# A minibinder against a bacterial response regulatory domain

A phenylalanine sits on a helix of the target, a bacterial response regulatory domain-containing protein. Its aromatic ring belongs to a largely nonpolar site that also includes a tryptophan on the same helix and a neighboring proline-rich segment.

Target sequence: MLSGGPVSQNLLIVDDESTLCWVLGQFFSGAGYRVDSAQALDEALGLMTTGRYDLVISDLRLSGTQSEEGLVLADFVRRFTPDTRVVLLTAFASPELTARARELGVDLVLPKPQPLPSLAQHVSQLLAAR

Starting minibinder, 82 residues: GLSKKVEKILKKYLPQEEKFINILLDILDKIDDDEMIREALRLFYFPGGEQEMSEEEKKEVNKRFEEFAKEIIEAIKEERNQ

Backbone model:
């Protein structure tokens, strides 16, 4: 059984835009992470139950402009894998959303679009703080 | 992988740290589709979000991005010998 040498941290990327998922996956893999991706809540939950992740980056909305699947995913993480860090990306940030996300254990809410080098620094800082 | 010519163009337009430029080079090396190239470049290009820019500033940023994307796509295609 080979894990690829040095200890690497596991990321899950959840976004319904397939190109974004792929680019994010390549980016974080190139930065040294082991990365899985999902394009829907059900897929993400499946991966969370069969794998272990140090951090999840998820869009708030995965199926429409009124959905909040990212918060459902965050609540799942808080209840069942509480050691996992959670970052939400959203085009629809508000003080109310941020407060709700924090109550659900979300570690960071970032505006979308988020430049990848900045996102990488946030991820690194969150994982180092553990 | 992609040559120093593509790297030089990336550094001309992206004031990013060397490690992120190298990651982007690896990403671009894996993409054959022009539109996917453009999408990858967008994720590195836009500085700190598009907050509070005037319409004139937005136009200039977009014009420079189109020049950047064109230069990269042409350089990659030239290296791959089509």
């Amino acid at each position: 059984m080979l894990s690829g040498g040095p200890v690497s941290q596991n990321l899950l990327i959840v976004d319904d835009e397939s190109t974004l998922c792929w680019v994010l996956g390549q980016f974080f893999s190139g930065a040294g992470y082991r990365v899985d991706s999902a394009q829907a809540l059900d897929e993400a939950l499946g991966l969370m139950t069969t794998g272990r992740y140090d951090l999840v980056i998820s869009d708030l909305r995965l199926s429409g402009t009124q959905s909040e699947e990212g918060l459902v995913l965050a609540d799942f993480v808080r209840r069942f894998t509480p050691d996992t860090r959670v970052v939400l990306l959203t085009a629809f940030a508000s003080p109310e959303l941020t407060a709700r996300a924090r109550e659900l254990g979300v570690d960071l809410v970032l505006p979308k679009p988020q430049p990848l080098p900045s996102l990488a620094q946030h991820v690194s800082q969150l994982l180092a703080a553990r | 992988g992609l040559s120093k010519k593509v790297e030089k163009i990336l550094k001309k337009y992206l004031p990013q740290e060397e490690k992120f430029i190298n990651i982007l080079l690896d990403i671009l090396d894996k993409i054959d589709d022009d539109e996917m190239i453009r999408e990858a470049l967008r994720l590195f290009y836009f500085p700190g979000g598009e907050q509070e820019m005037s319409e004139e500033e937005k136009k200039e940023v977009n014009k420079r991005f189109e020049e950047f994307a064109k230069e990269i796509i042409e350089a990659i295609k030239e290296e791959r010998n089509q």

The binder met this site mainly through its second and third helices. All structures were modelled, and every statement about binding is a prediction from the computed interface, not a measurement. Each candidate carried one mutation and was compared with the template, the best design up to that point.

## The helices facing the target's aromatic residues

The first candidate changed phenylalanine 44 to serine in the binder's third helix, where the ring had rested against target Phe27, Leu116 and Pro117. Computed binding went down. Ser44 only grazed Leu116, and binder Phe20 lost its contact with target Ala120. The small polar side chain probably left this hydrophobic patch poorly covered.

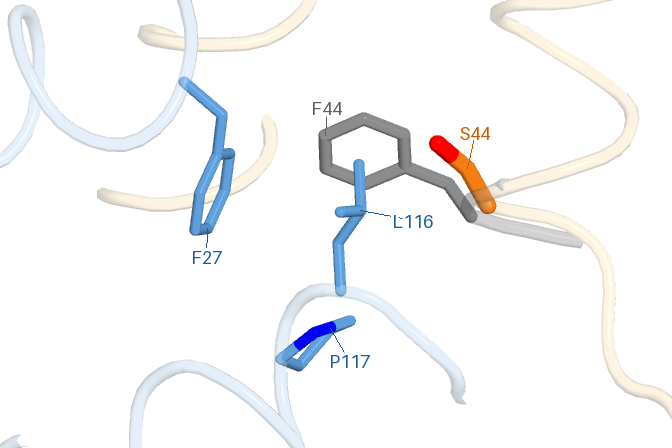
Phenylalanine 44 to serine, with the old side chain in gray, the new one in orange, and target Phe27, Leu116 and Pro117 in blue. Dashes in these pictures mark polar contacts in a single prediction; a bond that most other predictions lack is treated as absent in the text.

Isoleucine 31 to valine altered a binder loop residue that leaned on target Trp22. The result was a predicted loss. Val31 still met Trp22, so the contacts offered no clear explanation, although a side chain one carbon smaller may have covered the indole ring less fully.

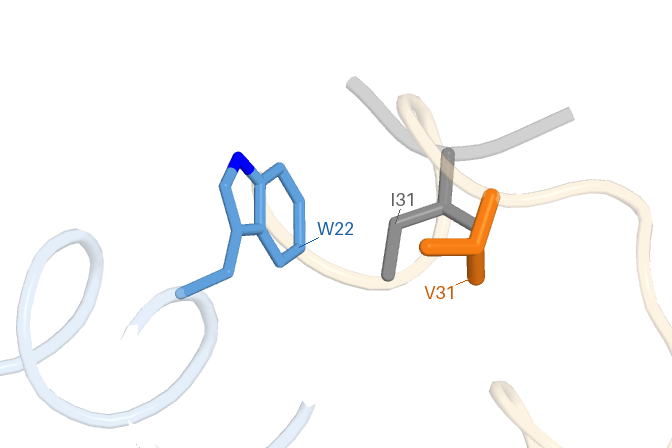
Isoleucine 31 to valine, beside target Trp22.

Phenylalanine 44 to tyrosine added a hydroxyl to the ring lying against target Phe27, Leu116 and Pro117. The modelled interaction got weaker. Tyr44 kept those partners, and binder Phe46 gained a contact with target Pro115. The cost may have come from placing a polar group in nonpolar surroundings.

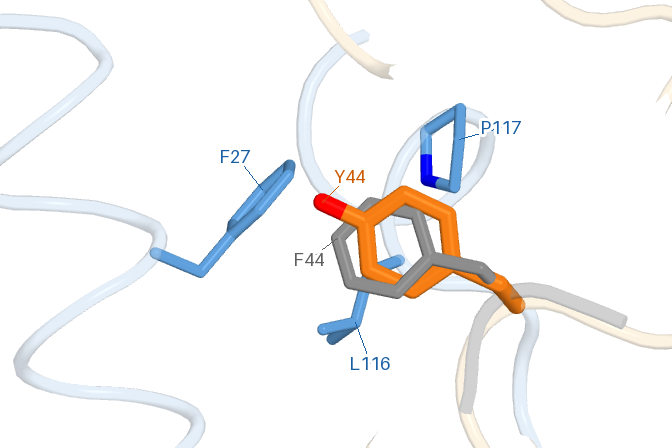
Phenylalanine 44 to tyrosine, with target Phe27, Leu116 and Pro117.

In the second helix, isoleucine 27 to phenylalanine replaced a side chain that touched Gln26 and Phe27 of the target. Computed binding went down sharply. The candidate could not be placed reliably on the target, so its contacts were unknown. A rigid ring was plausibly too bulky for the space between the helices.

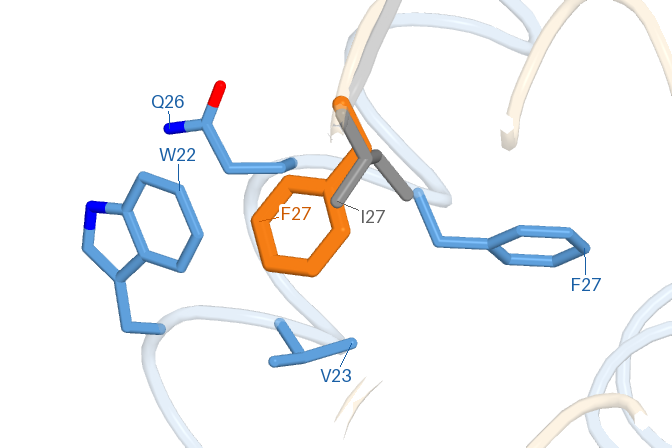
Isoleucine 27 to phenylalanine, laid onto the template's pose, with target Trp22, Val23, Gln26 and Phe27.

Phenylalanine 44 to glycine removed the side chain that met target Phe27, Leu116 and Pro117. The predicted loss was large, and no dependable model of the complex emerged. Glycine offers no side chain for packing and tends to destabilize helices, and either effect could have contributed.

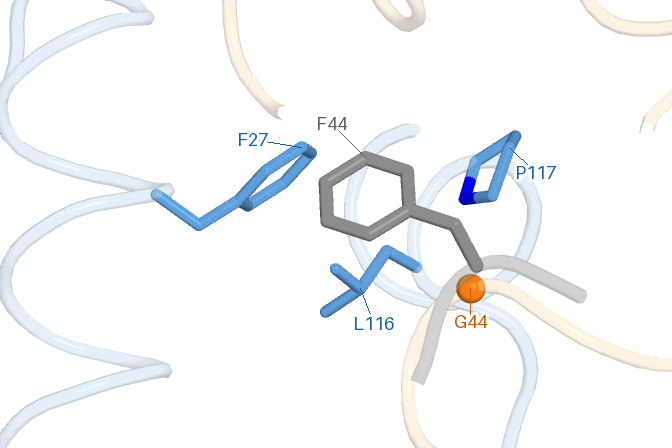
Phenylalanine 44 to glycine, with target Phe27, Leu116 and Pro117.

Phenylalanine 44 to tryptophan presented a larger ring to the same target residues. This candidate was predicted to bind more weakly, even though Trp44 still reached Phe27, Leu116 and Pro117. Taken with the serine, tyrosine and glycine candidates, it suggested that the patch suited a nonpolar ring of about phenylalanine's size.

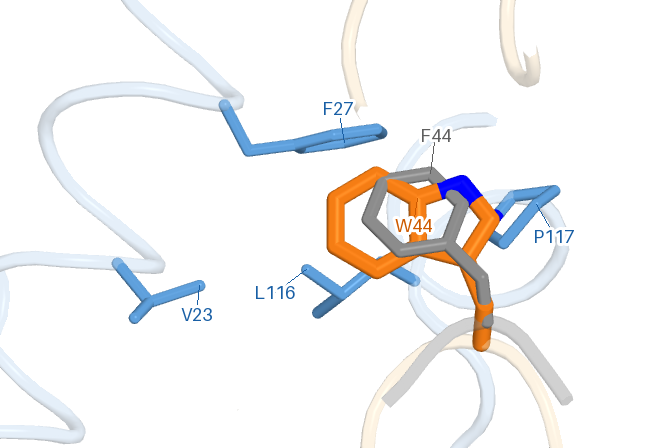
Phenylalanine 44 to tryptophan, among target Val23, Phe27, Leu116 and Pro117.

Lysine 30 to threonine shortened a second-helix residue that lay against target Trp22 and formed a hydrogen bond with target Gln26. The modelled interaction got much weaker, and the binder's placement became uncertain. Lysine can lay its hydrocarbon stem along a ring while its amine reaches a polar partner. Threonine was probably too short to do both.

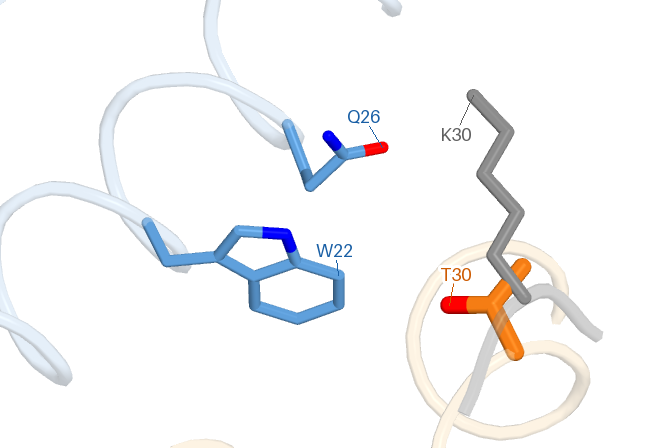
Lysine 30 to threonine, near target Trp22 and Gln26.

Phenylalanine 20 to tyrosine, also in the second helix, modified a ring in contact with target Phe27, Pro117 and Ala120. Computed binding went up, and this candidate replaced the starting design as the template. Tyr20 kept the same partners, while binder Glu17 took over from Gln16 in touching Pro117. No new hydrogen bond to the target appeared, so the cause was unclear, though a small shift in seating was possible. The same substitution had thus produced opposite predictions at positions 20 and 44.

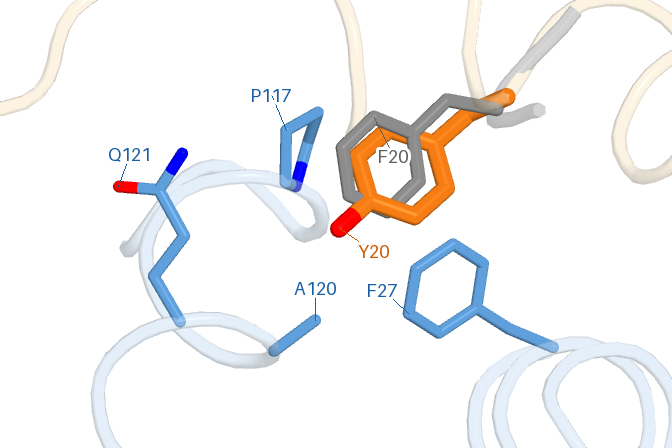
Phenylalanine 20 to tyrosine, with target Phe27, Pro117, Ala120 and Gln121.

## The third helix and the loop beyond it

Glutamate 50 to leucine changed a binder loop residue that had no persistent contact with the target. Computed binding stayed about the same, and the template was retained. Leu50 found no lasting partner either, which probably explained the result. Binder Glu39 lost its contact with target Thr19 at no evident cost.

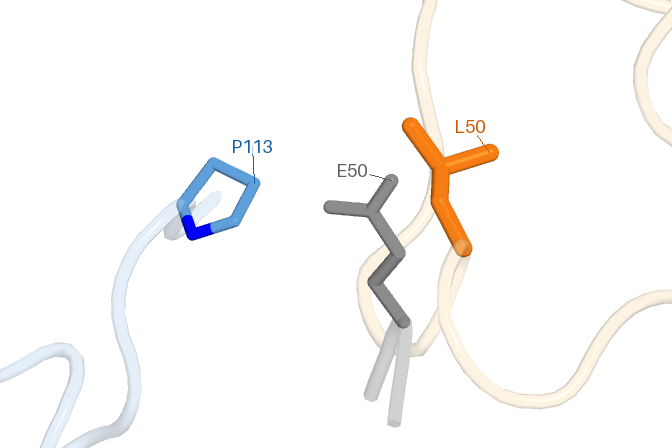
Glutamate 50 to leucine, shown with target Pro113.

Leucine 43 to alanine trimmed a third-helix residue that touched target Leu20, Val23 and Leu116 and shared a backbone-to-backbone hydrogen bond with Leu116. Predicted binding was essentially unchanged, and the template kept leucine. Ala43 preserved the hydrogen bond and packing with Leu116 but no longer reached Leu20 or Val23, suggesting that those contacts were dispensable. Elsewhere, binder Gln16 replaced Glu17 against target Pro117.

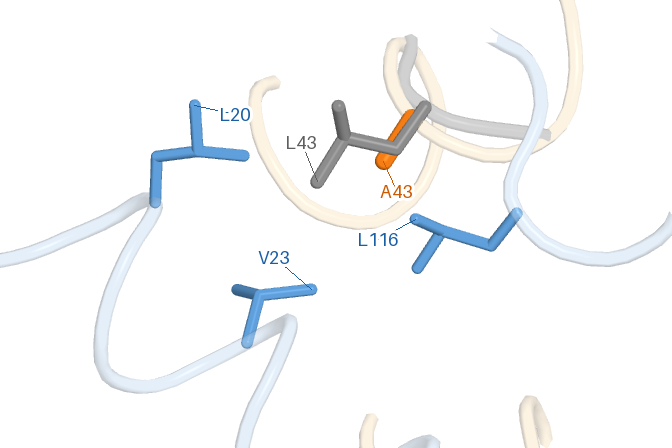
Leucine 43 to alanine, with target Leu20, Val23 and Leu116.

Alanine 40 to arginine put a long, charged side chain on the third helix, where a methyl group had lightly brushed target Val23. The mutation was predicted to diminish binding greatly. No trustworthy bound arrangement was found, possibly because arginine had too little room so close to the target helix.

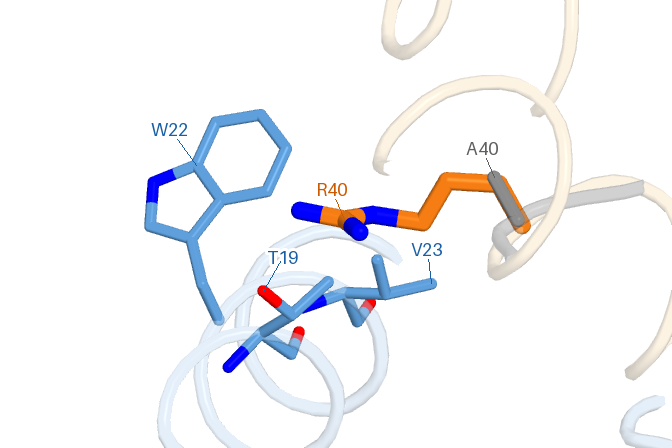
Alanine 40 to arginine, laid onto the template's pose, with target Thr19, Trp22 and Val23.

Leucine 43 to aspartate introduced a negative charge where leucine had met target Leu20, Val23 and Leu116. Computed binding went down steeply. Asp43 kept the backbone hydrogen bond and packing with Leu116, and binder Phe46 picked up target Pro115. Alanine had given up Leu20 and Val23 without penalty, so the likelier cause here was the cost of drawing a carboxylate out of water into a nonpolar patch.

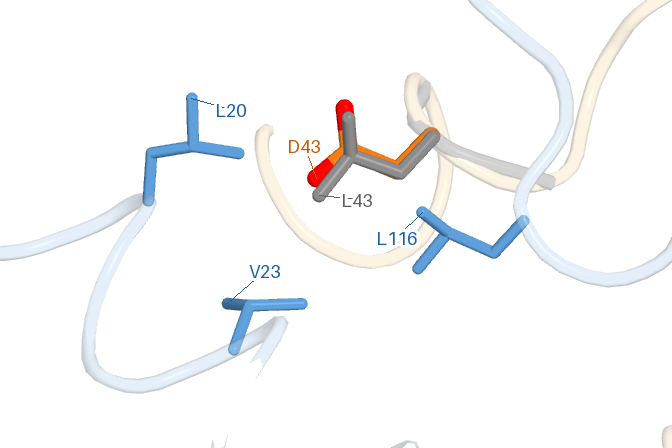
Leucine 43 to aspartate, with target Leu20, Val23 and Leu116.

Proline 47 to glycine exchanged a rigid loop residue, in faint contact with target Pro115, for a flexible one. The modelled interaction held roughly steady, and the mutation was not carried forward. Gly47 only skimmed target Pro113 and Pro115, consistent with a peripheral role for this position.

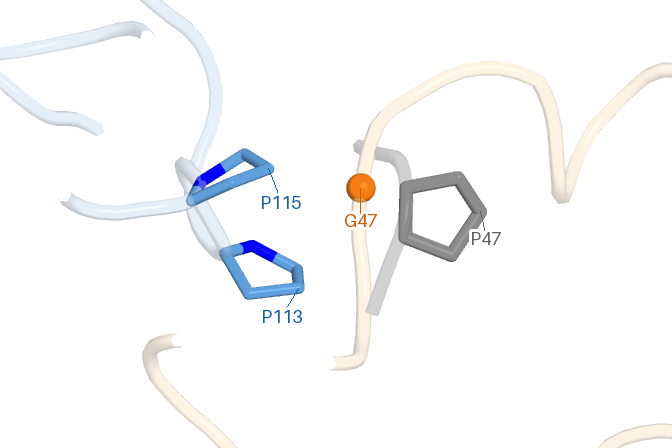
Proline 47 to glycine, near target Pro113 and Pro115.

Glutamate 50 to tyrosine placed an aromatic ring at the loop position where glutamate lacked a steady target partner. There was no appreciable predicted gain or loss, so the template stayed as it was. Tyr50 made no lasting contact in this candidate, and its ring presumably added little to the interface.

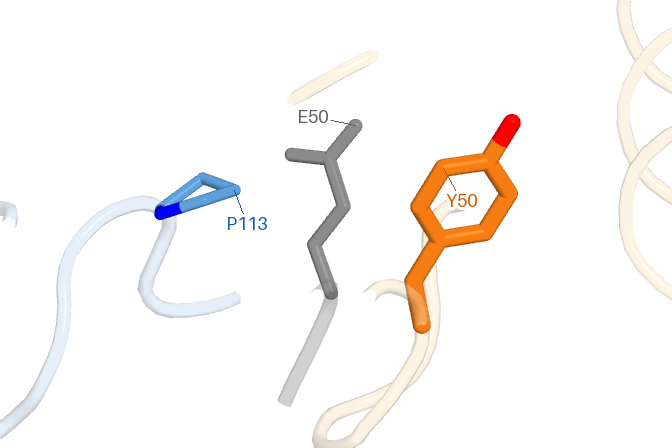
Glutamate 50 to tyrosine, shown with target Pro113.

Leucine 43 to lysine brought a positive charge to the position facing target Leu20, Val23 and Leu116. The candidate was predicted to bind far more weakly, and its position on the target could not be settled. Since alanine was tolerated while aspartate and lysine were not, this patch appeared to disfavor charge of either sign.

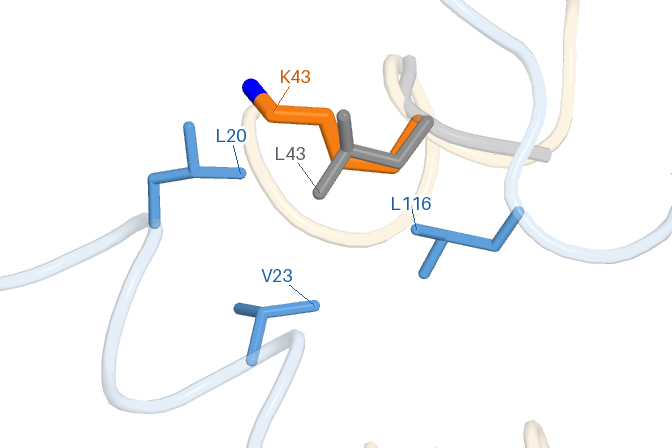
Leucine 43 to lysine, with target Leu20, Val23 and Leu116.

## The rim of the interface

Glutamine 16 to isoleucine changed a loop residue ahead of the binder's second helix that had no stable target contact in the template. The mutation was predicted to boost binding, and it joined Tyr20 in a new template. Ile16 settled against target Pro117, while binder Glu17 lost that contact. A branched hydrocarbon probably matched the nonpolar proline ring better than a polar side chain did.

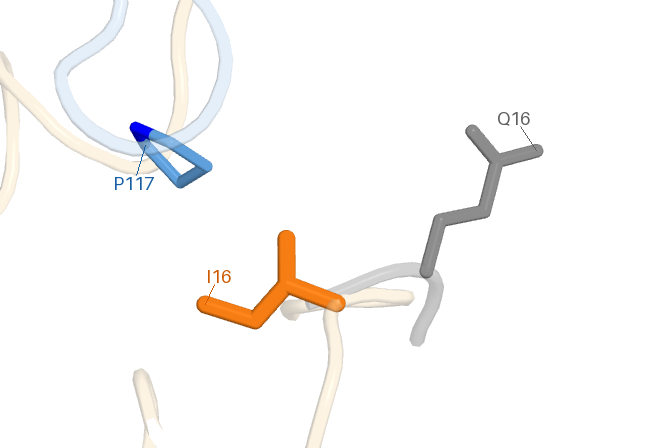
Glutamine 16 to isoleucine, beside target Pro117.

Isoleucine 23 to tyrosine enlarged a second-helix residue that lay over target Phe27, Gly30 and Ala31. Computed binding went down. Tyr23 touched the same residues, so the contacts alone did not account for the loss. Glycine and alanine let a neighboring helix approach closely, which may have favored the more compact isoleucine.

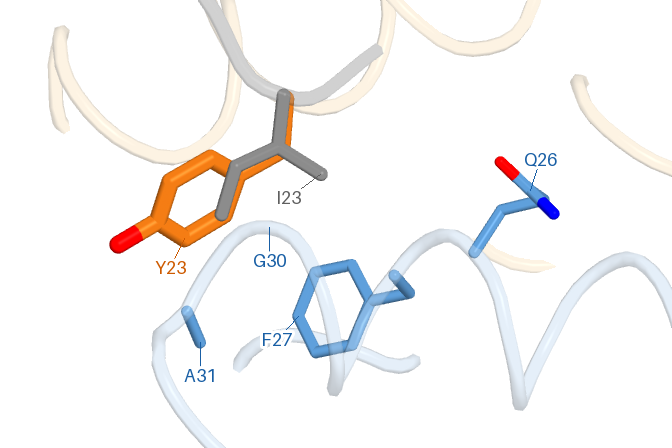
Isoleucine 23 to tyrosine, with target Gln26, Phe27, Gly30 and Ala31.

Glycine 48 to alanine added a methyl group to a binder loop residue in glancing contact with target Pro113 and Pro115. Predicted binding remained about level, and the template kept glycine. Ala48 merely brushed Pro115, so the methyl apparently supplied little useful packing.

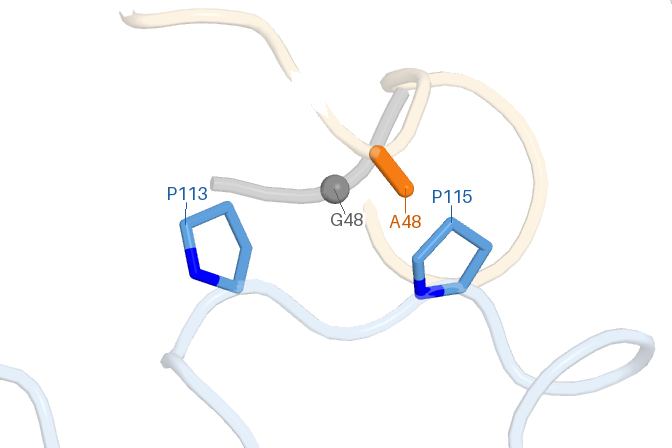
Glycine 48 to alanine, near target Pro113 and Pro115.

Glutamate 50 to tyrosine was then made in the template containing Ile16, where Glu50 just grazed target Pro111. The modelled interaction got stronger, and the mutation was kept. Tyr50 now rested against target Pro113, as did binder Phe46. Aromatic rings often pack well against proline, which plausibly explained the gain. The same mutation had been neutral before Ile16 was present, but the contacts did not reveal why the background mattered.

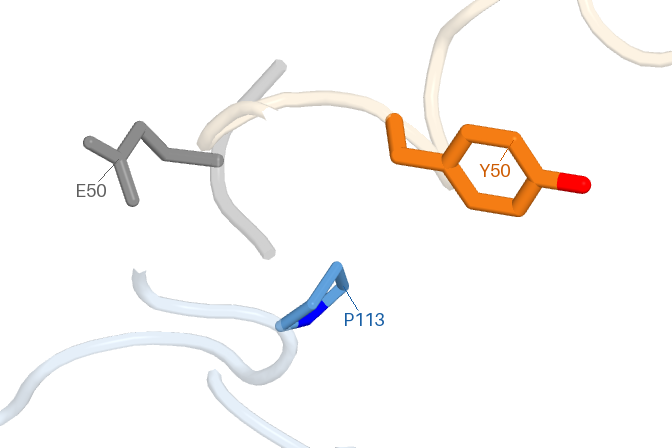
Glutamate 50 to tyrosine, with the previous binder laid onto the new pose beside target Pro113.

## The interface as a whole

The best design combined glutamine 16 to isoleucine, phenylalanine 20 to tyrosine and glutamate 50 to tyrosine. It was predicted to bind far more tightly than the starting design, and its interface was modelled with confidence.

Final sequence: GLSKKVEKILKKYLPIEEKYINILLDILDKIDDDEMIREALRLFYFPGGYQEMSEEEKKEVNKRFEEFAKEIIEAIKEERNQ

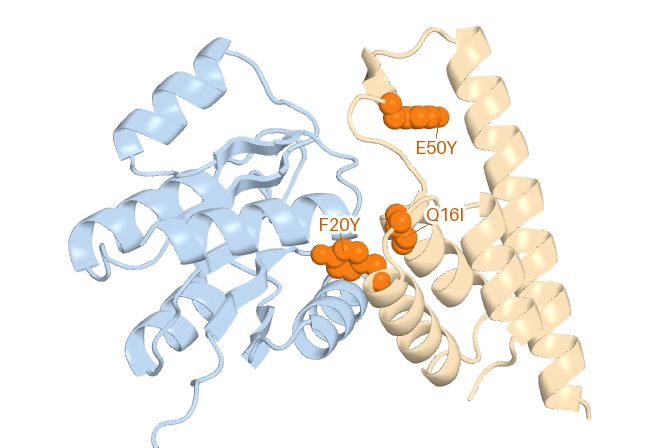
The final complex, with the target in pale blue, the binder in pale orange, and the side chains that differ from the start as orange spheres.

The predictions favored a closely fitted hydrophobic center around target Phe27, Leu116 and Pro117. On the binder, this meant phenylalanine at 44, tyrosine at 20, and isoleucine at 16, 23 and 27. Target Trp22 was best served by binder Ile31 and the long Lys30, which also formed a hydrogen bond with target Gln26. Binder Met36 and Glu39 touched target Trp22 and Thr19, respectively, but were never varied.

Along the binder's third helix, the models preferred a small residue at 40 and an uncharged one, leucine or alanine, at 43, where the backbone bonded to target Leu116. At the rim, they favored covering target Pro113 with binder Phe46 and Tyr50, a benefit seen only with Ile16 present. The changes to avoid, by these predictions, were charge at 43, a long charged side chain at 40, aromatic bulk at 23 or 27, shorter side chains at 30 or 31, and a smaller, larger or more polar replacement for Phe44.